The starting design is a 66-residue minibinder that rests mainly by its third helix against its target, an SRPBCC family protein from Actinomycetes. Every structure and every effect on binding described here is computed, not measured.

Target sequence: MATVRVEATISVAAHRVWDAVADVGAVHRRLLPGRVANARIEGDIRILTMPDGSQIRELIVSIDHSLRRMAYTVVEGQRLPLAYHHAAFQVFDDGERCRLVWLTDVLPHAMEAAVRARVERGIAEIAQTLEAGDA

Starting binder sequence: MSAEERAERLQSRIGRNLGDLEFFKEARIEFDELMEELKRQGKFKEVKLAKAAFEELADEVDYYNN

Predicted starting complex, target first:
Amino acid sequence: MATVRVEATISVAAHRVWDAVADVGAVHRRLLPGRVANARIEGDIRILTMPDGSQIRELIVSIDHSLRRMAYTVVEGQRLPLAYHHAAFQVFDDGERCRLVWLTDVLPHAMEAAVRARVERGIAEIAQTLEAGDA
Amino acid sequence: MSAEERAERLQSRIGRNLGDLEFFKEARIEFDELMEELKRQGKFKEVKLAKAAFEELADEVDYYNN
């Protein structure tokens, strides 16, 4: 059983970062344009198209504007053989900047290192995208 | 320490050292030896899981250095 927590300080005000995170259908433009080719929403399901054309389906579990927290789980299409996945972004004020926290819970434990490497690169890309102002 | 535990620790070290290509080259050799040990123990499911995780780490090493 593994929990992976990564954090970035982003030189953008918290409300602007939260607006981008909460705009779940725009993840491919506002957060991860180098990793995700397209995203769309069908009901509560976010469908990602990866650059190789493969699709990942995610259930959007919660968008909580008062907590500035968005939670989701992958339900289909991921490459790693995860028995369980739950992840959340949460945004915290830090003056003129903010802290973006990404928590990911996975099973089995053996997947921890691979997931950590993936999300460490992911949060760096998100921070770069948001600081560039191309959200 | 079991072969599974050694493989997991090796993968953790790869993740903490993505930019060290000489280490990754050595780690790949050690990982393959650990997979052969697991196969000799009949632990084929564990081999499949470990290889999937290793492939993801290899992709991250490649991304980090390009």

Along the binder's helix 3, L49, A52 and A53 cover a nonpolar patch formed by target P81 and M111, and L57 lies against target A113 and A114. Binder E56 and E60 form salt bridges with target R118 and R121, respectively, while Y63 leans on target R121 and hydrogen-bonds to E125. From helix 1, binder E8 touches target A110. Each swap is made in the parent sequence, meaning the best design so far.

## Design 1: A52K

Q: If we swap in A52K, does the binder hold onto the target any differently?

A: Yes, its predicted hold weakens. In helix 3, A52 sits against target P81, and with lysine there the binder cannot be placed reliably. A long, charged side chain probably fits poorly against the proline ring. The parent sequence stays.

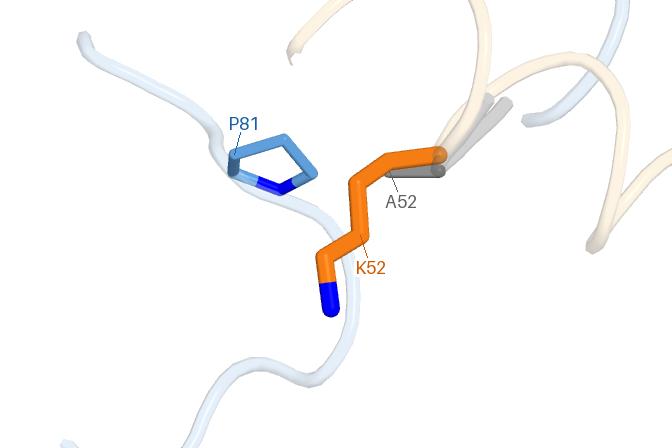
A52K beside target P81, with the old side chain in gray, the new one in orange and the target in blue. Only one of the repeated predictions is pictured each time, with dashes for its possible hydrogen bonds; the description keeps to bonds found in a majority of the models.

## Design 2: A52V

Q: True or false: with A52V, the binder no longer binds as well as the parent sequence?

A: True, it is predicted to bind less well. Valine is nonpolar like alanine, yet it too leaves the binding pose uncertain. Both replacements are larger than alanine, which suggests that room beside target P81 is limited. We keep A52.

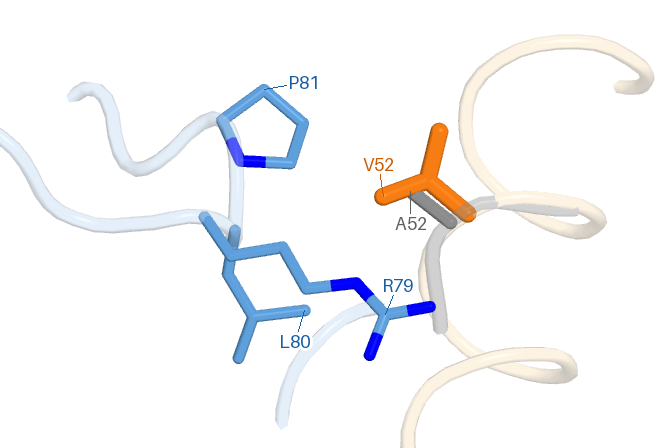
A52V near target R79, L80 and P81.

## Design 3: E56D

Q: How does E56D look for binding?

A: Poor; predicted binding deteriorates sharply. Besides pairing with target R118, E56 in helix 3 lies against target L80 and A114. Aspartate keeps the charge but is one carbon shorter, and no dependable pose emerges. It may offer too little nonpolar surface for this spot. The swap is dropped.

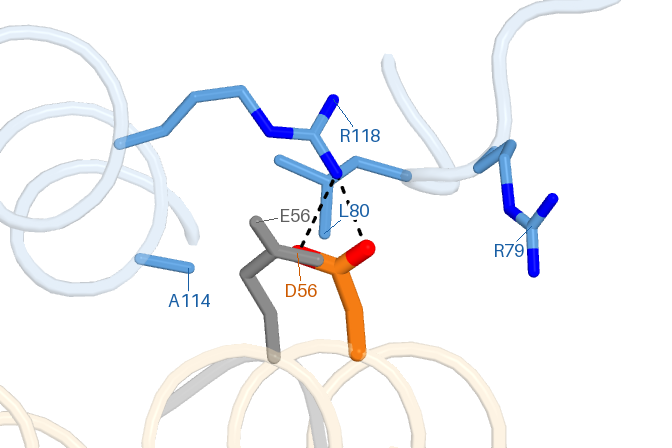
E56D among target R79, L80, A114 and R118.

## Design 4: G15V

Q: Could you assess whether G15V makes a better or a worse binder?

A: A better binder, by prediction. G15 in helix 1 has no lasting contact with the target, whereas valine reaches target A113 and R116. It likely fills empty space, and replacing a flexible glycine may also steady the helix. V15 joins the parent sequence.

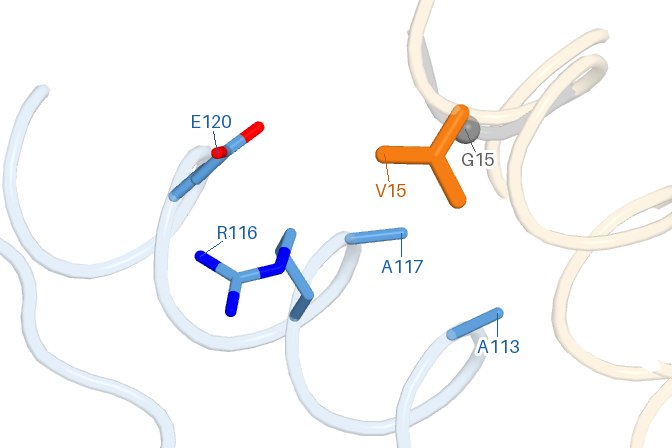
G15V facing target A113, R116, A117 and E120.

## Design 5: L49D

Q: Does swapping in L49D change the binder's hold?

A: Not really; the computed hold is about the same. Aspartate touches target P81 and M111 just as leucine does. Tolerance of a charge suggests that this helix 3 position is partly exposed to water. The parent sequence retains L49.

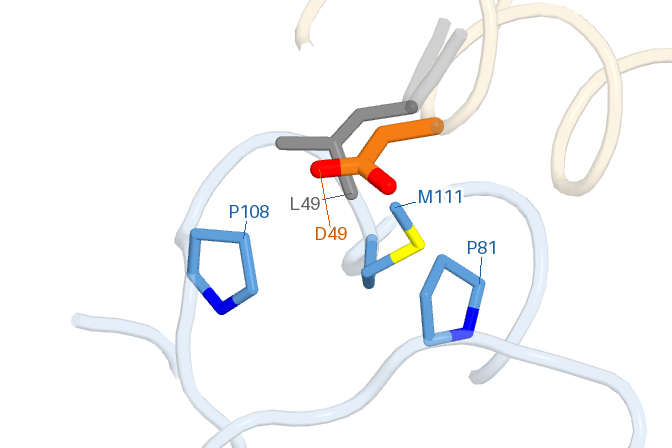
L49D beside target P81, P108 and M111.

## Design 6: L49Y

Q: True or false: with L49Y, binding falls below that of the parent sequence?

A: True, modelled binding is weaker. Tyrosine keeps leucine's contacts with target P81 and M111 and adds P108. Elsewhere, binder E56 gains contact with target L80, but E60 stops resting against target R121. The bulky ring may nudge helix 3, so an added contact need not be a benefit. L49 stays.

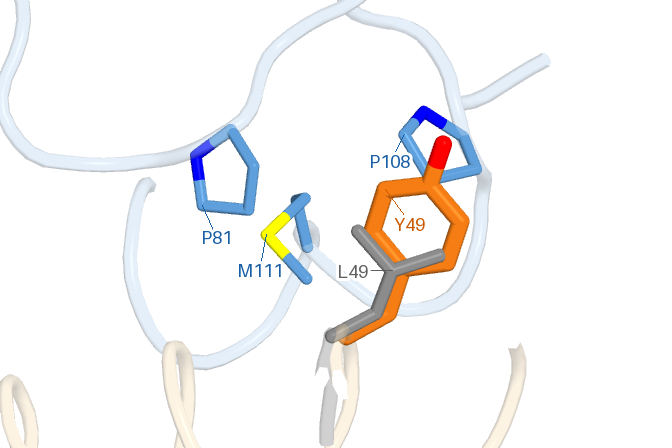
L49Y beside target P81, P108 and M111.

## Design 7: Q11L

Q: How does Q11L look for binding?

A: Poor, with a large predicted loss. Q11 in helix 1 only grazes target A110 and A113, and leucine grazes just A113. Binder E8 and A53 lose target A110 and M111, respectively, while L49 and E56 pick up target P108 and L80. The local contacts explain little, so the damage may come from a shift in how the helices sit. We keep Q11.

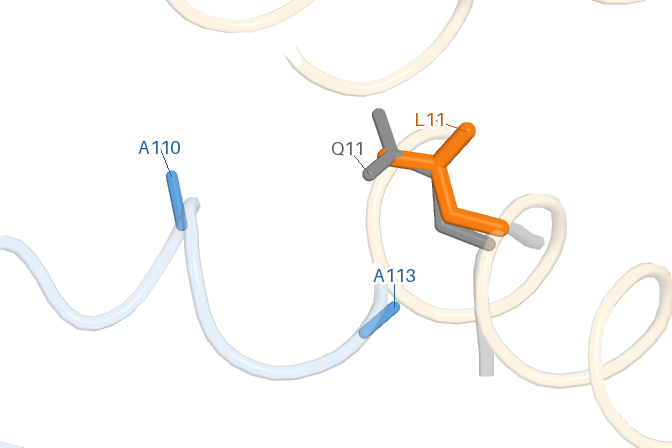
Q11L near target A110 and A113.

## Design 8: V15K

Q: Would you judge V15K to give a better or a worse binder?

A: A far worse one, as computed. Valine nestles against target A113 and R116, while the lysine variant has no trustworthy pose. Lysine probably crowds the target helix and brings a positive charge close to R116. V15 remains.

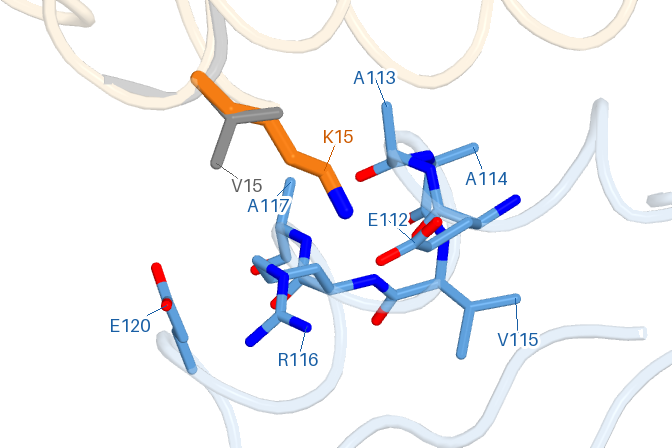
V15K laid onto the earlier design's pose, near target residues including A113, R116, A117 and E120.

## Design 9: E56F

Q: If we swap in E56F, does the binder hold on any differently?

A: Yes, it is predicted to hold on better. In the parent sequence, E56 touches target A114 and pairs with R118. Phenylalanine gives up that salt bridge but lies against target R79, L80, A114 and R118, and the broader packing plausibly outweighs the loss. Binder E60 also leaves target R121 to pair with R35 and touch R118, and binder Y63 meets R35. F56 is carried forward.

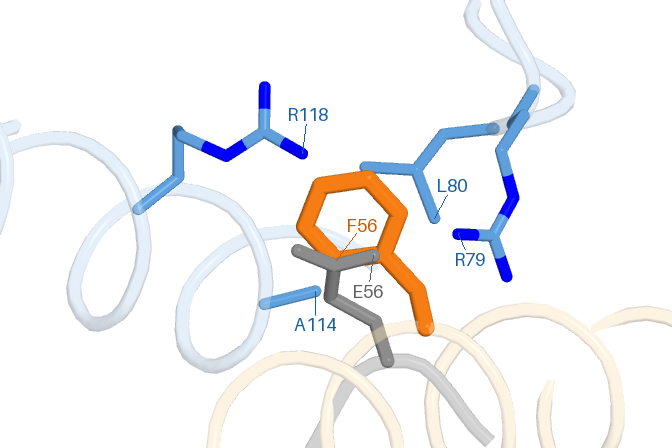
E56F among target R79, L80, A114 and R118.

## Design 10: G19K

Q: True or false: G19K leaves the binder weaker than the parent sequence?

A: False; it is expected to bind better now. Neither glycine nor lysine at this loop position keeps in touch with the target, so direct contact does not explain the gain. The effect may be indirect: binder E60 returns to its salt bridge with target R121, letting go of R35, A117 and R118. K19 enters the parent sequence.

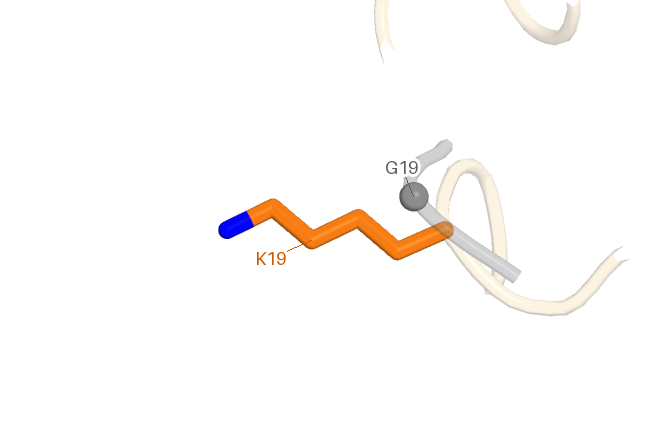
G19K, with no target residue close enough to be drawn.

## Design 11: A53I

Q: What is the outlook for binding with A53I?

A: Poor; computed binding falls steeply. In helix 3, A53 touches target M111. Isoleucine reaches target A110 as well, but binder L49 loses target P81 and L57 loses target A114. The larger side chain seems to act as a wedge, lifting its neighbours away. A53 stays.

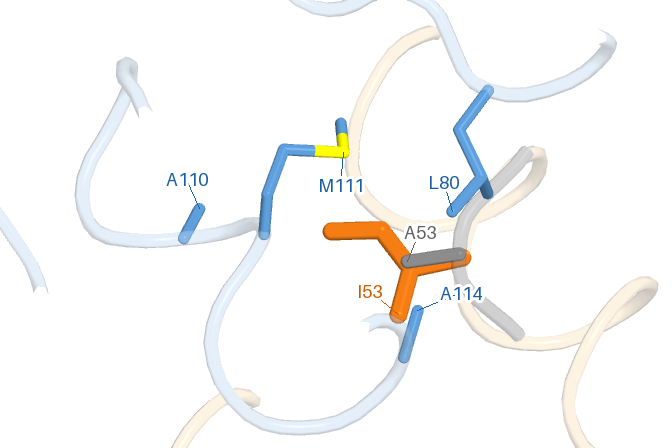
A53I among target L80, A110, M111 and A114.

## Design 12: E60A

Q: Could you assess whether E60A makes this binder better or worse?

A: Much worse, by prediction. E60 in helix 3 forms a salt bridge with target R121. Alanine cannot, and it touches target A114 instead as the binder adopts a different pose. The glutamate probably helps set the helix's position, and we keep it.

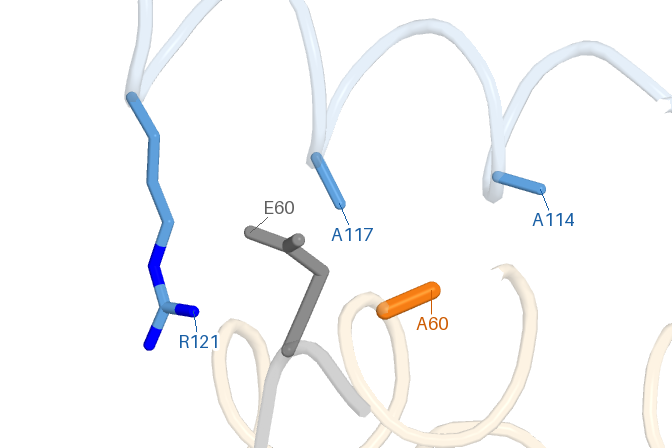
E60A near target A114, A117 and R121.

## Design 13: D59N

Q: With D59N swapped in, is the binder's hold any different?

A: Yes, the modelled hold loosens. In the parent sequence, D59 in helix 3 forms a salt bridge with target R79. Asparagine, similar in size but neutral, makes no persistent contact, and binder F56 loses R79 too. The charge may keep that arginine in place beside the ring. D59 is retained.

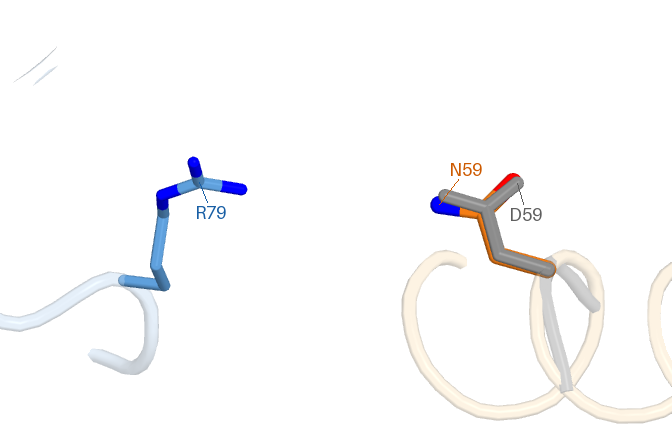
D59N beside target R79.

## Design 14: F56V

Q: True or false: with F56V, the binder no longer matches the parent sequence?

A: False; it is predicted to bind about as well. Valine touches target R79, L80, A114 and R118 as phenylalanine does, and binder E60 gains contact with target A117. This suggests that nonpolar packing matters more here than an aromatic ring. With no clear gain, the parent sequence keeps F56.

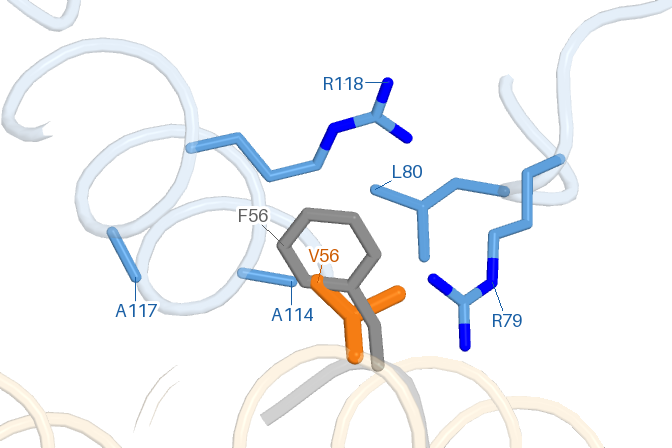
F56V among target R79, L80, A114, A117 and R118.

## Design 15: R16D and F56Y

Q: How do R16D and F56Y together look for binding?

A: Promising: predicted binding improves. In helix 1, R16 has no stable target partner, whereas aspartate forms a salt bridge with target R116, possibly turning repulsion into attraction. Binder S12 also gains hydrogen bonding to R116, including through backbone. Tyrosine preserves phenylalanine's contacts with target R79, L80, A114 and R118. Neither swap is tested alone, so neither can take the credit, and both are carried forward.

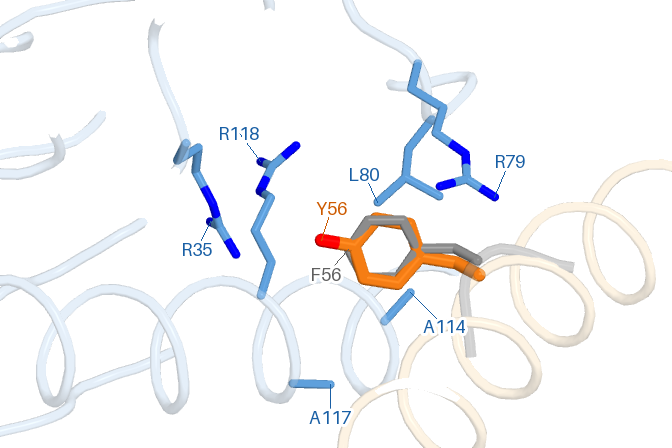
F56Y among target R35, R79, L80, A114, A117 and R118.

## Design 16: D59R

Q: Would you expect D59R to make a better or a worse binder?

A: A worse binder, as modelled. Reversing the charge removes the salt bridge with target R79, and the new arginine finds no regular partner, perhaps because like charges repel. Binder Y56 also loses R79, although L49 gains target P108. The parent sequence is unchanged.

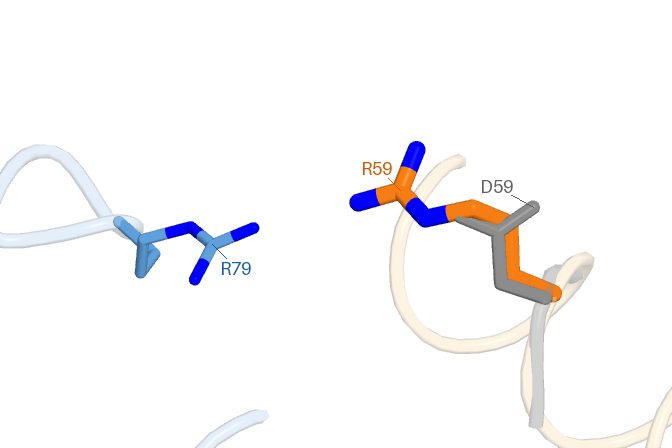
D59R beside target R79.

## Design 17: D59Y

Q: If we swap in D59Y, does the binder's hold change?

A: Yes, its predicted hold is far weaker. Tyrosine trades the salt bridge with target R79 for a glancing touch on target R121. Binder E8 loses target A110, while L49 gains target P108. Loss of negative charge is the likely cost shared by all the swaps at 59, and bulk may add to it here. D59 stays.

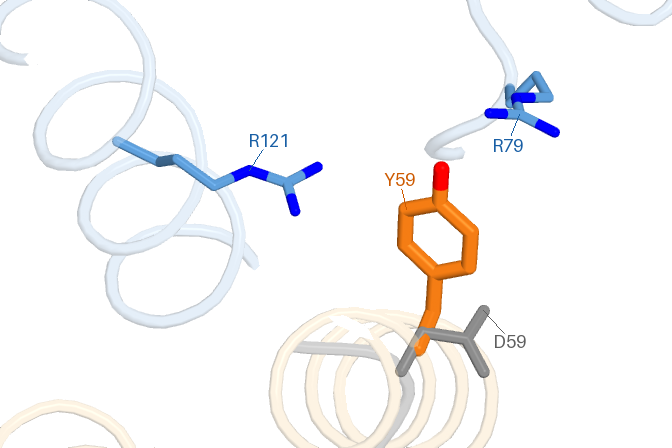
D59Y near target R79 and R121.

## What the target asks of a binder

The best overall is design 15, which carries G15V, R16D, G19K and E56Y relative to the start and is predicted to bind far better than it.

Final binder sequence: MSAEERAERLQSRIVDNLKDLEFFKEARIEFDELMEELKRQGKFKEVKLAKAAFEYLADEVDYYNN

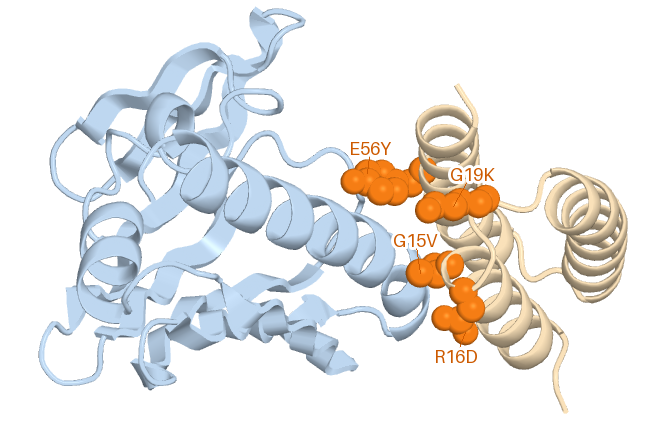
The whole final complex, with the target in pale blue, the binder in pale orange and the side chains that differ from the start as orange spheres.

The predictions favor a binder whose helix 3 spans the target's R79 to P81 loop and the helix running through A114, supported by helix 1. At the centre, they favor an uncharged packing residue at binder position 56: phenylalanine and valine are comparable, and tyrosine serves in the best design. Valine at 15 does better than glycine or lysine against target A113 and R116. Binder L57, Y63 and Y64 add packing, though no swap tests them.

Around this centre, the predictions favor acidic side chains facing the target's arginines: D59 with R79, E60 with R121 and, less certainly because it is never tested alone, D16 with R116. They also favor Q11 and K19 in the binder, for reasons direct contacts leave unclear.

Binder positions 52 and 53 are best left as small alanines against target P81 and M111, while 49 accepts leucine or aspartate. The changes to avoid, by these predictions, are extra bulk at 49, 52 or 53, leucine at 11, lysine at 15, aspartate at 56, and loss of the negative charge at 59 or 60.